Interviewer: The target is a LytTR family DNA-binding domain-containing protein from Flavobacteriales: MARIYAVTLIPAKDDNIIMRGENKLDILKIRKDDLICVSNSQNYVEIFFIDGSELKTKLIRSTLKKIQNDFDFLVQVHRSHLINPSHFKAWKNQDTISLTQIELPVSKNYREYLLTL

The starting binder is a nanobody: QVQLVESGGGLVQAGGSLRLSCAASGRTSIVNAMGWFRQAQGKEREFVATIRLSGGSTYYTNSVKGRFTISRDDATNTVYLQMNSLKPEDTAIYYCAASLVRAGVILVSELLYDYWGQGTQVTVSS

Structure prediction before any mutation:
């Protein structure tokens, strides 16, 4: 009974995440698959995500290190950029990748790891 | 909160040059980048060039690289697009756009731009 229910009851889409920063209003609740990338800007991270058919951003006070520790599915491609690999589309050239609606530089130190994926 | 006014468009022969200007006014302190897009008749609007207002880094679409130069005047909140070696394929309405994005992503998607000008026509005759 329980083993059959556990297998058949695994939700297909319940991968919501909550991204929190240092300020009380730094809260973003989205589906994991709607997250495109997280980029550092001084004392903030800028989160790029899909909301319906739109591309949106939110600034929260945090670091890339804390974000990656909290969300280990994110892959670092640059000292300032983490990506959700599910949004990766293509290499534009040896130093640039495209994601959903976004292009990012890839620094040399991360390039070899990304090419093995 | 931000107004963008383009100028400098017109008719020019192939091989010629034009300089487009985009003056920003209003709450310009929130603008972190400015760019140029273009739309040829019957086509989707496409990215041309962008410049980060802090640091001055630039990025160009491949078809204009080496012919177009984006630049800014720090004192006047004005961004320029110098267009050299113009081709008939460059014929389009050119739009100036401003982005509030702070992070150093490459701002090639029009969806990352928050404010837009009315556009200026550039026509390159053969």
């Amino acid at each position: 009974m329980a083993r059959i229910y556990a297998v058949t009851l695994i939700p297909a889409k319940d991968d919501n995440i909550i991204m929190r920063g240092e300020n009380k209003l730094d809260i973003l609740k989205i589906r994991k698959d709607d997250l495109i990338c997280v980029s550092n800007s001084q004392n903030y991270v800028e989160i790029f995500f899909i909301d319906g058919s739109e591309l949106k951003t939110k600034l929260i006070r945090s670091t890339l290190k804390k974000i990656q520790n909290d969300f280990d599915f994110l892959v670092q491609v640059h000292r300032s950029h983490l990506i959700n690999p599910s949004h990766f589309k293509a290499w534009k050239n040896q130093d640039t990748i495209s994601l959903t609606q976004i292009e990012l530089p890839v620094s040399k130190n991360y390039r070899e790891y990304l090419l093995t994926l | 909160q931000v107004q963008l006014v383009e100028s400098g468009g017109g008719l020019v022969q192939a091989g010629g040059s034009l300089r487009l200007s985009c003056a920003a006014s209003g709450r310009t302190s929130i603008v972190n980048a400015m760019g140029w897009f273009r739309q040829a008749q019957g086509k989707e609007r496409e990215f041309v060039a962008t410049i980060r207002l802090s640091g001055g880094s630039t990025y160009y679409t491949n078809s204009v690289k080496g012919r177009f130069t984006i630049s800014r005047d720090d004192a006047t909140n004005t961004v320029y697009l110098q267009m050299n070696s113009l081709k008939p394929e460059d014929t389009a309405i050119y739009y100036c756009a401003a982005s509030l994005v702070r992070a150093g992503v490459i701002l090639v998607s029009e969806l990352l731009y928050d404010y837009w000008g009315q556009g200026t026509q550039v026509t390159v005759s053969s």

Where do they meet?

Designer: On the target's strands, mainly through the nanobody's CDR3 loop. Binder residues 101 to 103 lie by target Glu46 and Phe48, binder Val105 and Leu112 cover a hydrophobic patch, and binder Ile106 pairs its backbone with target Glu103. Numbering is sequential along each chain, not an antibody scheme. All structures and outcomes here are computed, so experiments might disagree.

Interviewer: Is the first step, p.Val101Ala with p.Leu112Glu, predicted to strengthen or weaken binding?

Designer: To weaken it greatly. Both original side chains touch target Phe48, and Leu112 also meets target Leu55. The variant has no reliable placement. A charge on that oily patch is a plausible cause, but the two mutations aren't separated.

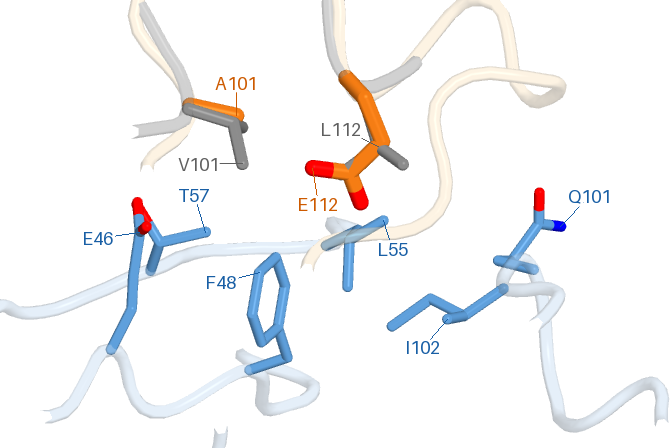
Mutations p.Val101Ala and p.Leu112Glu overlaid on the earlier pose near target Phe48 and Leu55, with old side chains gray, new ones orange and target residues blue. Here and below, any dashes link polar atoms that lie close in one sampled model; the text follows the consensus of the predictions, so the two can differ.

Interviewer: Frankly, is p.Arg102Gly with p.Ala103Pro bad news for binding?

Designer: Yes, predicted binding suffers badly. Both original residues hydrogen-bond to target Glu46 through their backbones, and the variant finds no convincing fit. Proline lacks the amide hydrogen for such a bond and glycine loosens a loop, so either could contribute.

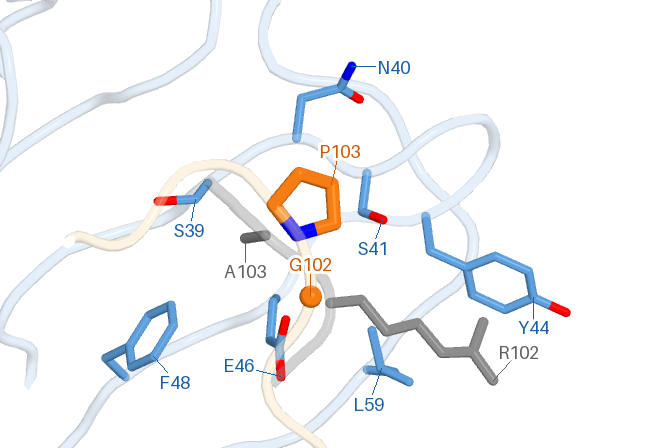
Mutations p.Arg102Gly and p.Ala103Pro overlaid on the earlier pose near target Glu46 and Leu59.

Interviewer: Would you keep p.Val101Thr or drop it?

Designer: Drop it; modelled binding falls sharply. Valine rests against target Phe48, whereas with threonine the whole placement becomes uncertain. Swapping one methyl for a hydroxyl barely alters size, so this position appears chemically sensitive.

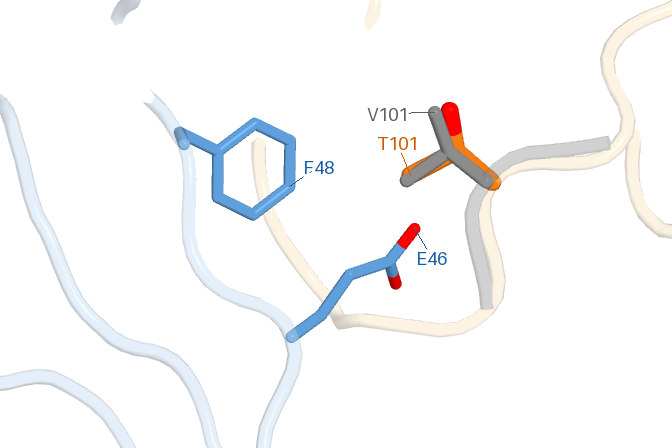
Mutation p.Val101Thr beside target Glu46 and Phe48.

Interviewer: True or false: p.Leu111Pro changes binding very little.

Designer: False; predicted binding improves greatly, and this becomes the working design. Leucine touches target Leu55 and Gln101, proline only Leu55. Meanwhile binder Ser109 moves its hydrogen bond to the backbone of target Gln101. Proline's ring restricts the chain and may hold the loop in a favorable shape.

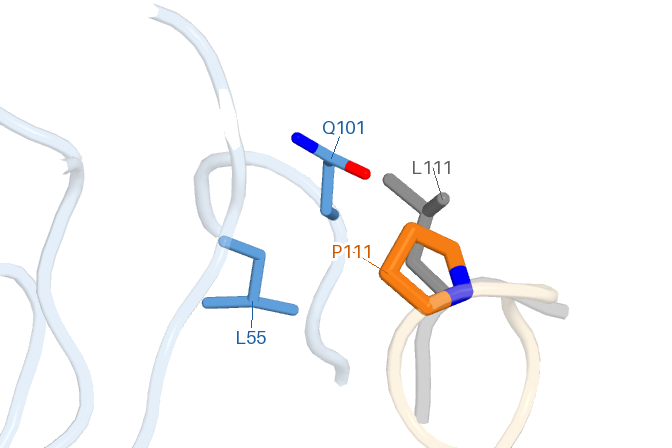
Mutation p.Leu111Pro beside target Leu55 and Gln101.

Interviewer: Does p.Tyr59Asn with p.Asp114Asn give better affinity than the working design has?

Designer: Yes, better predicted affinity, and both carry forward. In CDR2, Tyr59's hydrogen bond to target Glu103 disappears, and asparagine makes no lasting contact. Binder position 114 has none before or after. The contacts don't explain this gain.

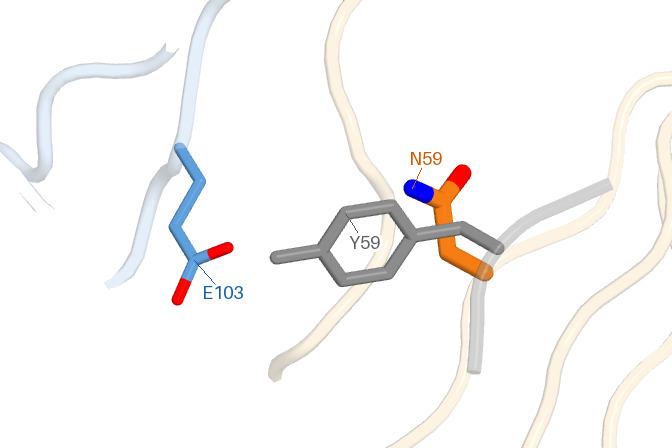
Mutation p.Tyr59Asn beside target Glu103.

Interviewer: Does p.Arg102Pro with p.Asn114Asp improve recognition of the target?

Designer: No; computed recognition is about the same, so the working design stands. Proline gives up arginine's backbone bond to target Glu46 but nestles against target Ser41, Glu46 and Leu59. Position 114 still has no steady contact. Binder Tyr60 gains a backbone bond to target Lys92, and binder Val108 reaches target Ile102. Gains and losses may cancel.

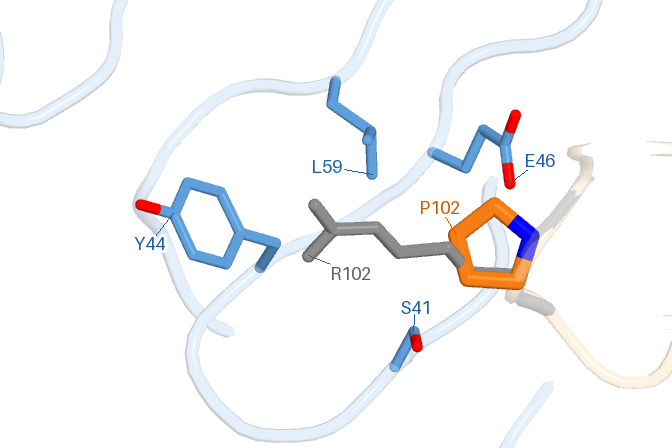
Mutation p.Arg102Pro beside target Ser41, Glu46 and Leu59.

Interviewer: Is p.Val101Leu predicted to strengthen or weaken binding?

Designer: To weaken it severely. Leucine touches target Glu46 and Phe48, as valine does in the working design, but its neighbors pay. Binder Arg102 loses its hold on target Glu46 and Leu59, and binder Ala103 leaves target Ser39. The longer side chain probably displaces this stretch of loop.

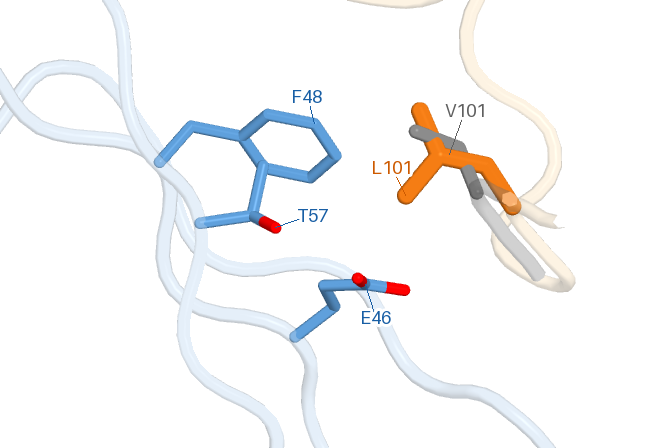
Mutation p.Val101Leu beside target Glu46, Phe48 and Thr57.

Interviewer: Is p.Val105Trp with p.Val108Met bad news?

Designer: Yes, expected binding suffers heavily. Val105 sits among target Phe48, Ile102 and Leu104, and Val108 against target Glu103. With both enlarged, no dependable complex emerges. Tryptophan may overfill the hydrophobic site, though methionine could share the blame.

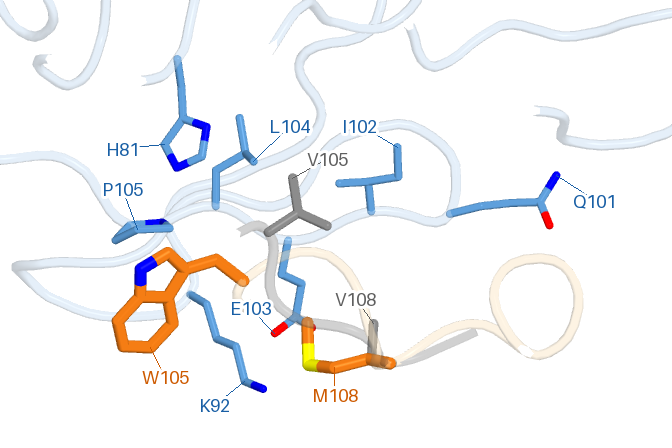
Mutations p.Val105Trp and p.Val108Met overlaid on the earlier pose near target Ile102, Glu103 and Leu104.

Interviewer: Keep or drop p.Ala103Glu with p.Gly104Arg?

Designer: Drop it; predicted binding is far poorer. Ala103 tucks against target Ser39, Glu46 and Phe48, while Gly104 only grazes target His81 and Pro105. The variant cannot be placed with confidence. This part of the loop may lack room for long side chains, and glutamate would face another acid.

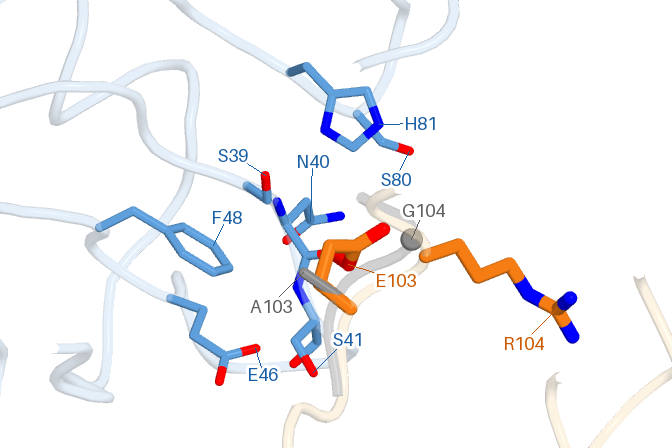
Mutations p.Ala103Glu and p.Gly104Arg near target Ser39, Glu46 and His81.

Interviewer: True or false: p.Ile106Leu with p.Pro111Arg makes little difference.

Designer: False; modelled binding deteriorates. Leu106 keeps the backbone pairing with target Glu103 but trades target Leu104 and Pro105 for Thr96. Arg111 leaves target Leu55 to bond with target Gln101, from which binder Ser109 detaches. The new contacts apparently don't repay the old, and either mutation could be responsible.

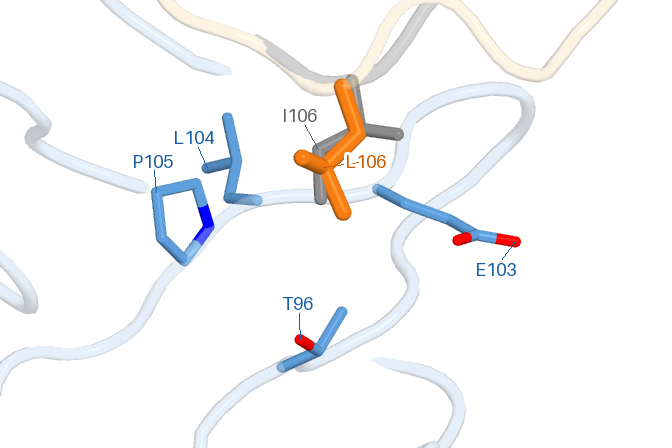
Mutation p.Ile106Leu beside target Thr96, Glu103, Leu104 and Pro105.

Interviewer: Does p.Pro111Ile give better affinity?

Designer: No, much poorer predicted affinity. Isoleucine still touches target Leu55, and binder Ile106 adds target Thr96, but binder Ser109 no longer presses against target Gln101. As with the original leucine, hydrophobic contact alone seems no substitute for proline's shape.

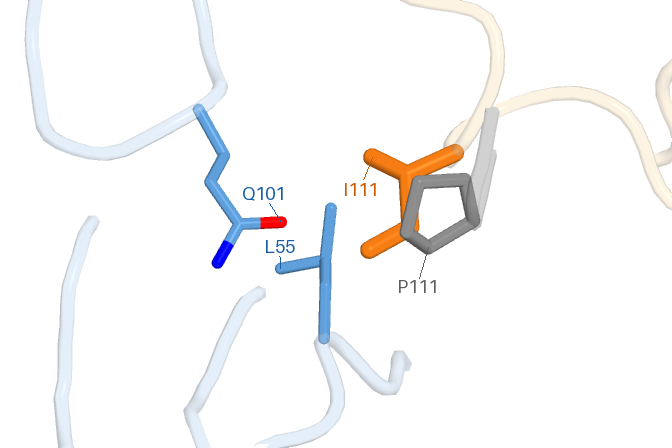
Mutation p.Pro111Ile beside target Leu55 and Gln101.

Interviewer: Does p.Val101Thr with p.Val105Thr improve recognition?

Designer: No, computed recognition worsens markedly. Thr101 keeps target Phe48 but loses target Glu46, and Thr105 retains valine's hydrophobic partners. Binder Tyr60 and Val108 even gain target Lys92 and Ile102, respectively. Burying hydroxyls may carry a cost that contacts don't show. Since p.Val101Thr hurts alone in an earlier step, Thr105's share is unclear.

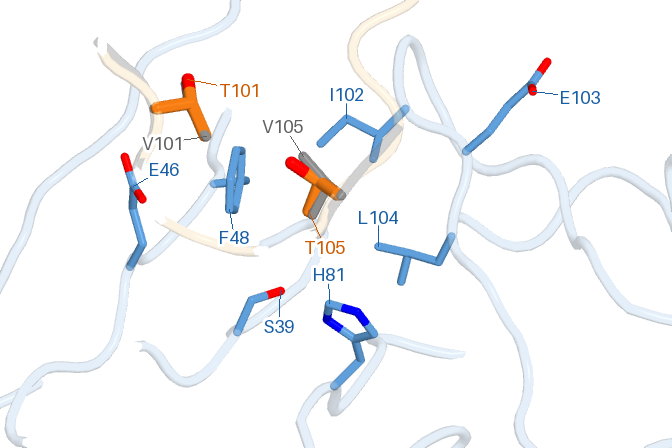
Mutations p.Val101Thr and p.Val105Thr near target Glu46, Phe48, Ile102 and Leu104.

Interviewer: Is p.Ser109Arg with p.Leu112Phe predicted to strengthen or weaken binding?

Designer: To weaken it a great deal. Arg109 keeps serine's contacts with target Gln101 and adds a hydrogen bond, while Phe112 covers target Phe48 and Leu55 as leucine does. The only loss is between binder Val108 and target Glu103. Extra bulk may strain the loop, but the contacts hardly explain so large a drop.

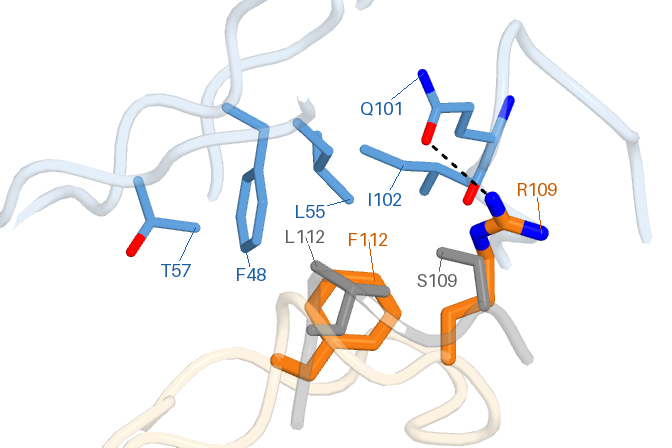
Mutations p.Ser109Arg and p.Leu112Phe near target Phe48, Leu55 and Gln101.

Interviewer: Plainly, is p.Gly104Val with p.Val105Gly bad news?

Designer: Yes, predicted binding suffers greatly. The pair strips away the side chain that meets target Phe48, Ile102 and Leu104, and adds one where glycine merely skims the surface. No trustworthy arrangement results. Valine's exact place in the loop probably matters, and glycine's flexibility may too.

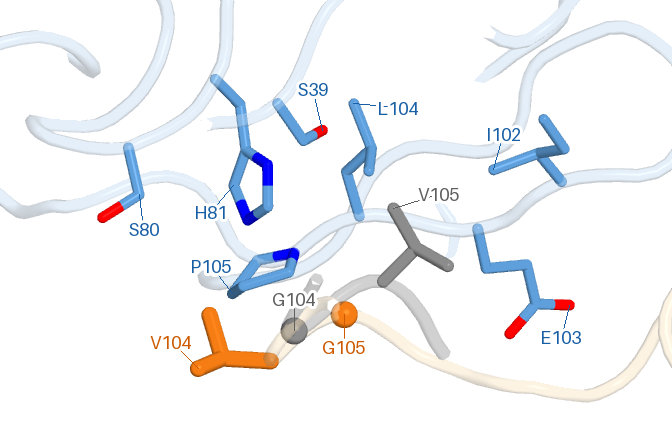
Mutations p.Gly104Val and p.Val105Gly overlaid on the earlier pose near target His81, Ile102 and Leu104.

Interviewer: Would you keep p.Ala103Asp or drop it?

Designer: Drop it; expected binding falls steeply. Alanine's close fit and backbone bond to target Glu46 give way to glancing contact with target Ser39, Asn40, Ser41 and Glu46. Aspartate is probably too large here, repelled by the glutamate, or both.

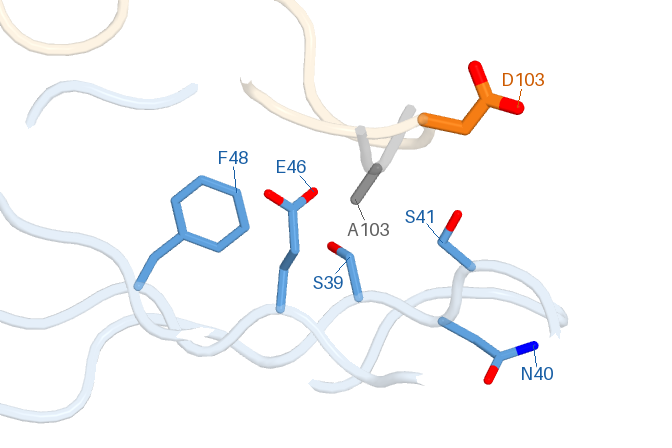
Mutation p.Ala103Asp beside target Ser39, Glu46 and Phe48.

Interviewer: True or false: p.Arg102Trp with p.Pro111Phe changes binding very little.

Designer: False; modelled binding deteriorates sharply. Trp102 keeps arginine's contacts and adds target Tyr44. Phe111 spreads beyond target Leu55 to Glu54 and Gln101, but binder Ser109 loses its bond to that glutamine's backbone. Broader aromatic contact may come at the cost of loop shape, though neither mutation is isolated.

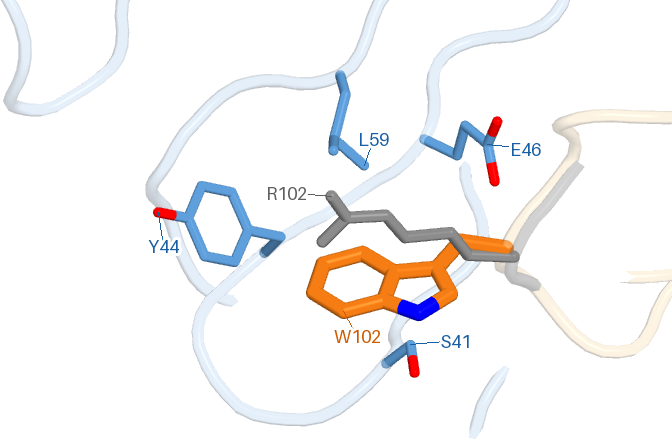
Mutation p.Arg102Trp beside target Tyr44, Glu46 and Leu59.

Interviewer: Does p.Val101Ser with p.Pro111Gln give better affinity than the working design has?

Designer: Yes, better predicted affinity, and both are kept. Ser101 replaces valine's packing with a hydrogen bond to target Glu46. Gln111 stays against target Leu55 and bonds to its backbone and to target Gln101. Binder Ser109 switches from that target glutamine's backbone to its side chain, binder Val108 gains target Ile102, and binder Ala103 loses target Phe48. Serine finds a polar partner where threonine shows none, which may help, but the credit belongs to the pair.

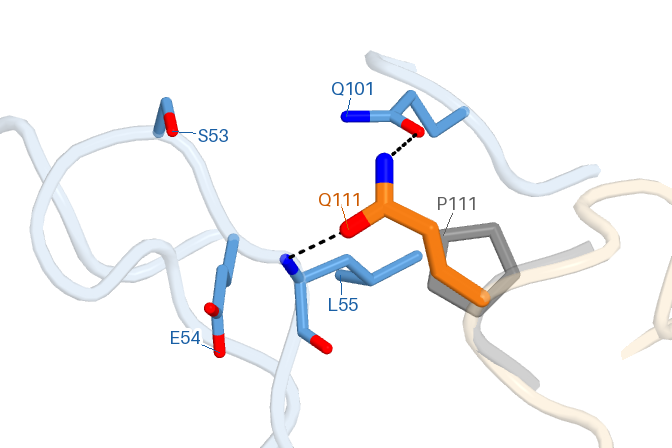
Mutation p.Pro111Gln beside target Leu55 and Gln101.

Interviewer: Which design comes out best overall?

Designer: The one carrying p.Tyr59Asn, p.Val101Ser, p.Leu111Gln and p.Asp114Asn. It is predicted to bind far better than the start, with a confidently modelled interface that includes framework Tyr60's backbone bond to target Lys92.

Its sequence: QVQLVESGGGLVQAGGSLRLSCAASGRTSIVNAMGWFRQAQGKEREFVATIRLSGGSTNYTNSVKGRFTISRDDATNTVYLQMNSLKPEDTAIYYCAASLSRAGVILVSEQLYNYWGQGTQVTVSS

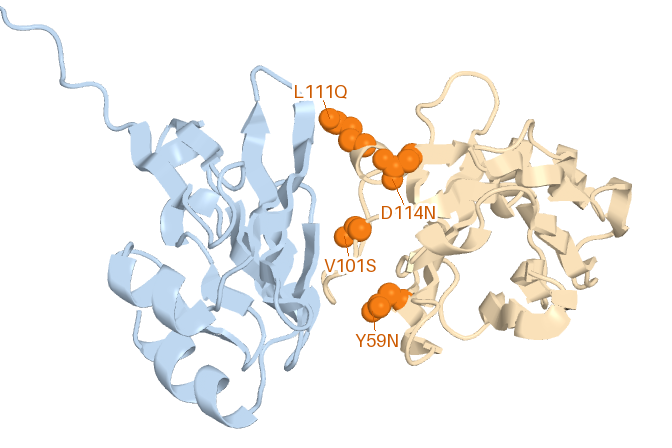
The whole final complex, target pale blue and binder pale orange, with side chains that differ from the start as orange spheres.

Interviewer: What does this target want from a binder?

Designer: The predictions favor a CDR3 anchored through its backbone, with binder positions 102 and 103 bonding to target Glu46 and binder Ile106 to target Glu103. They favor small residues at binder 103 and 104, and moderate aliphatic ones at 105, 106, 108 and 112, with Val105 and Leu112 covering the patch around target Phe48. Binder Ser109 suits target Gln101. At binder 111, proline does well alongside Val101, and glutamine paired with Ser101 does better.

They disfavor acids at binder 103, threonine or leucine at 101, and leucine or isoleucine at 111. Every step introducing an aromatic side chain into the loop also fares much worse, though always with a second mutation. Overall, they favor a close fit and partnered polar groups over added bulk.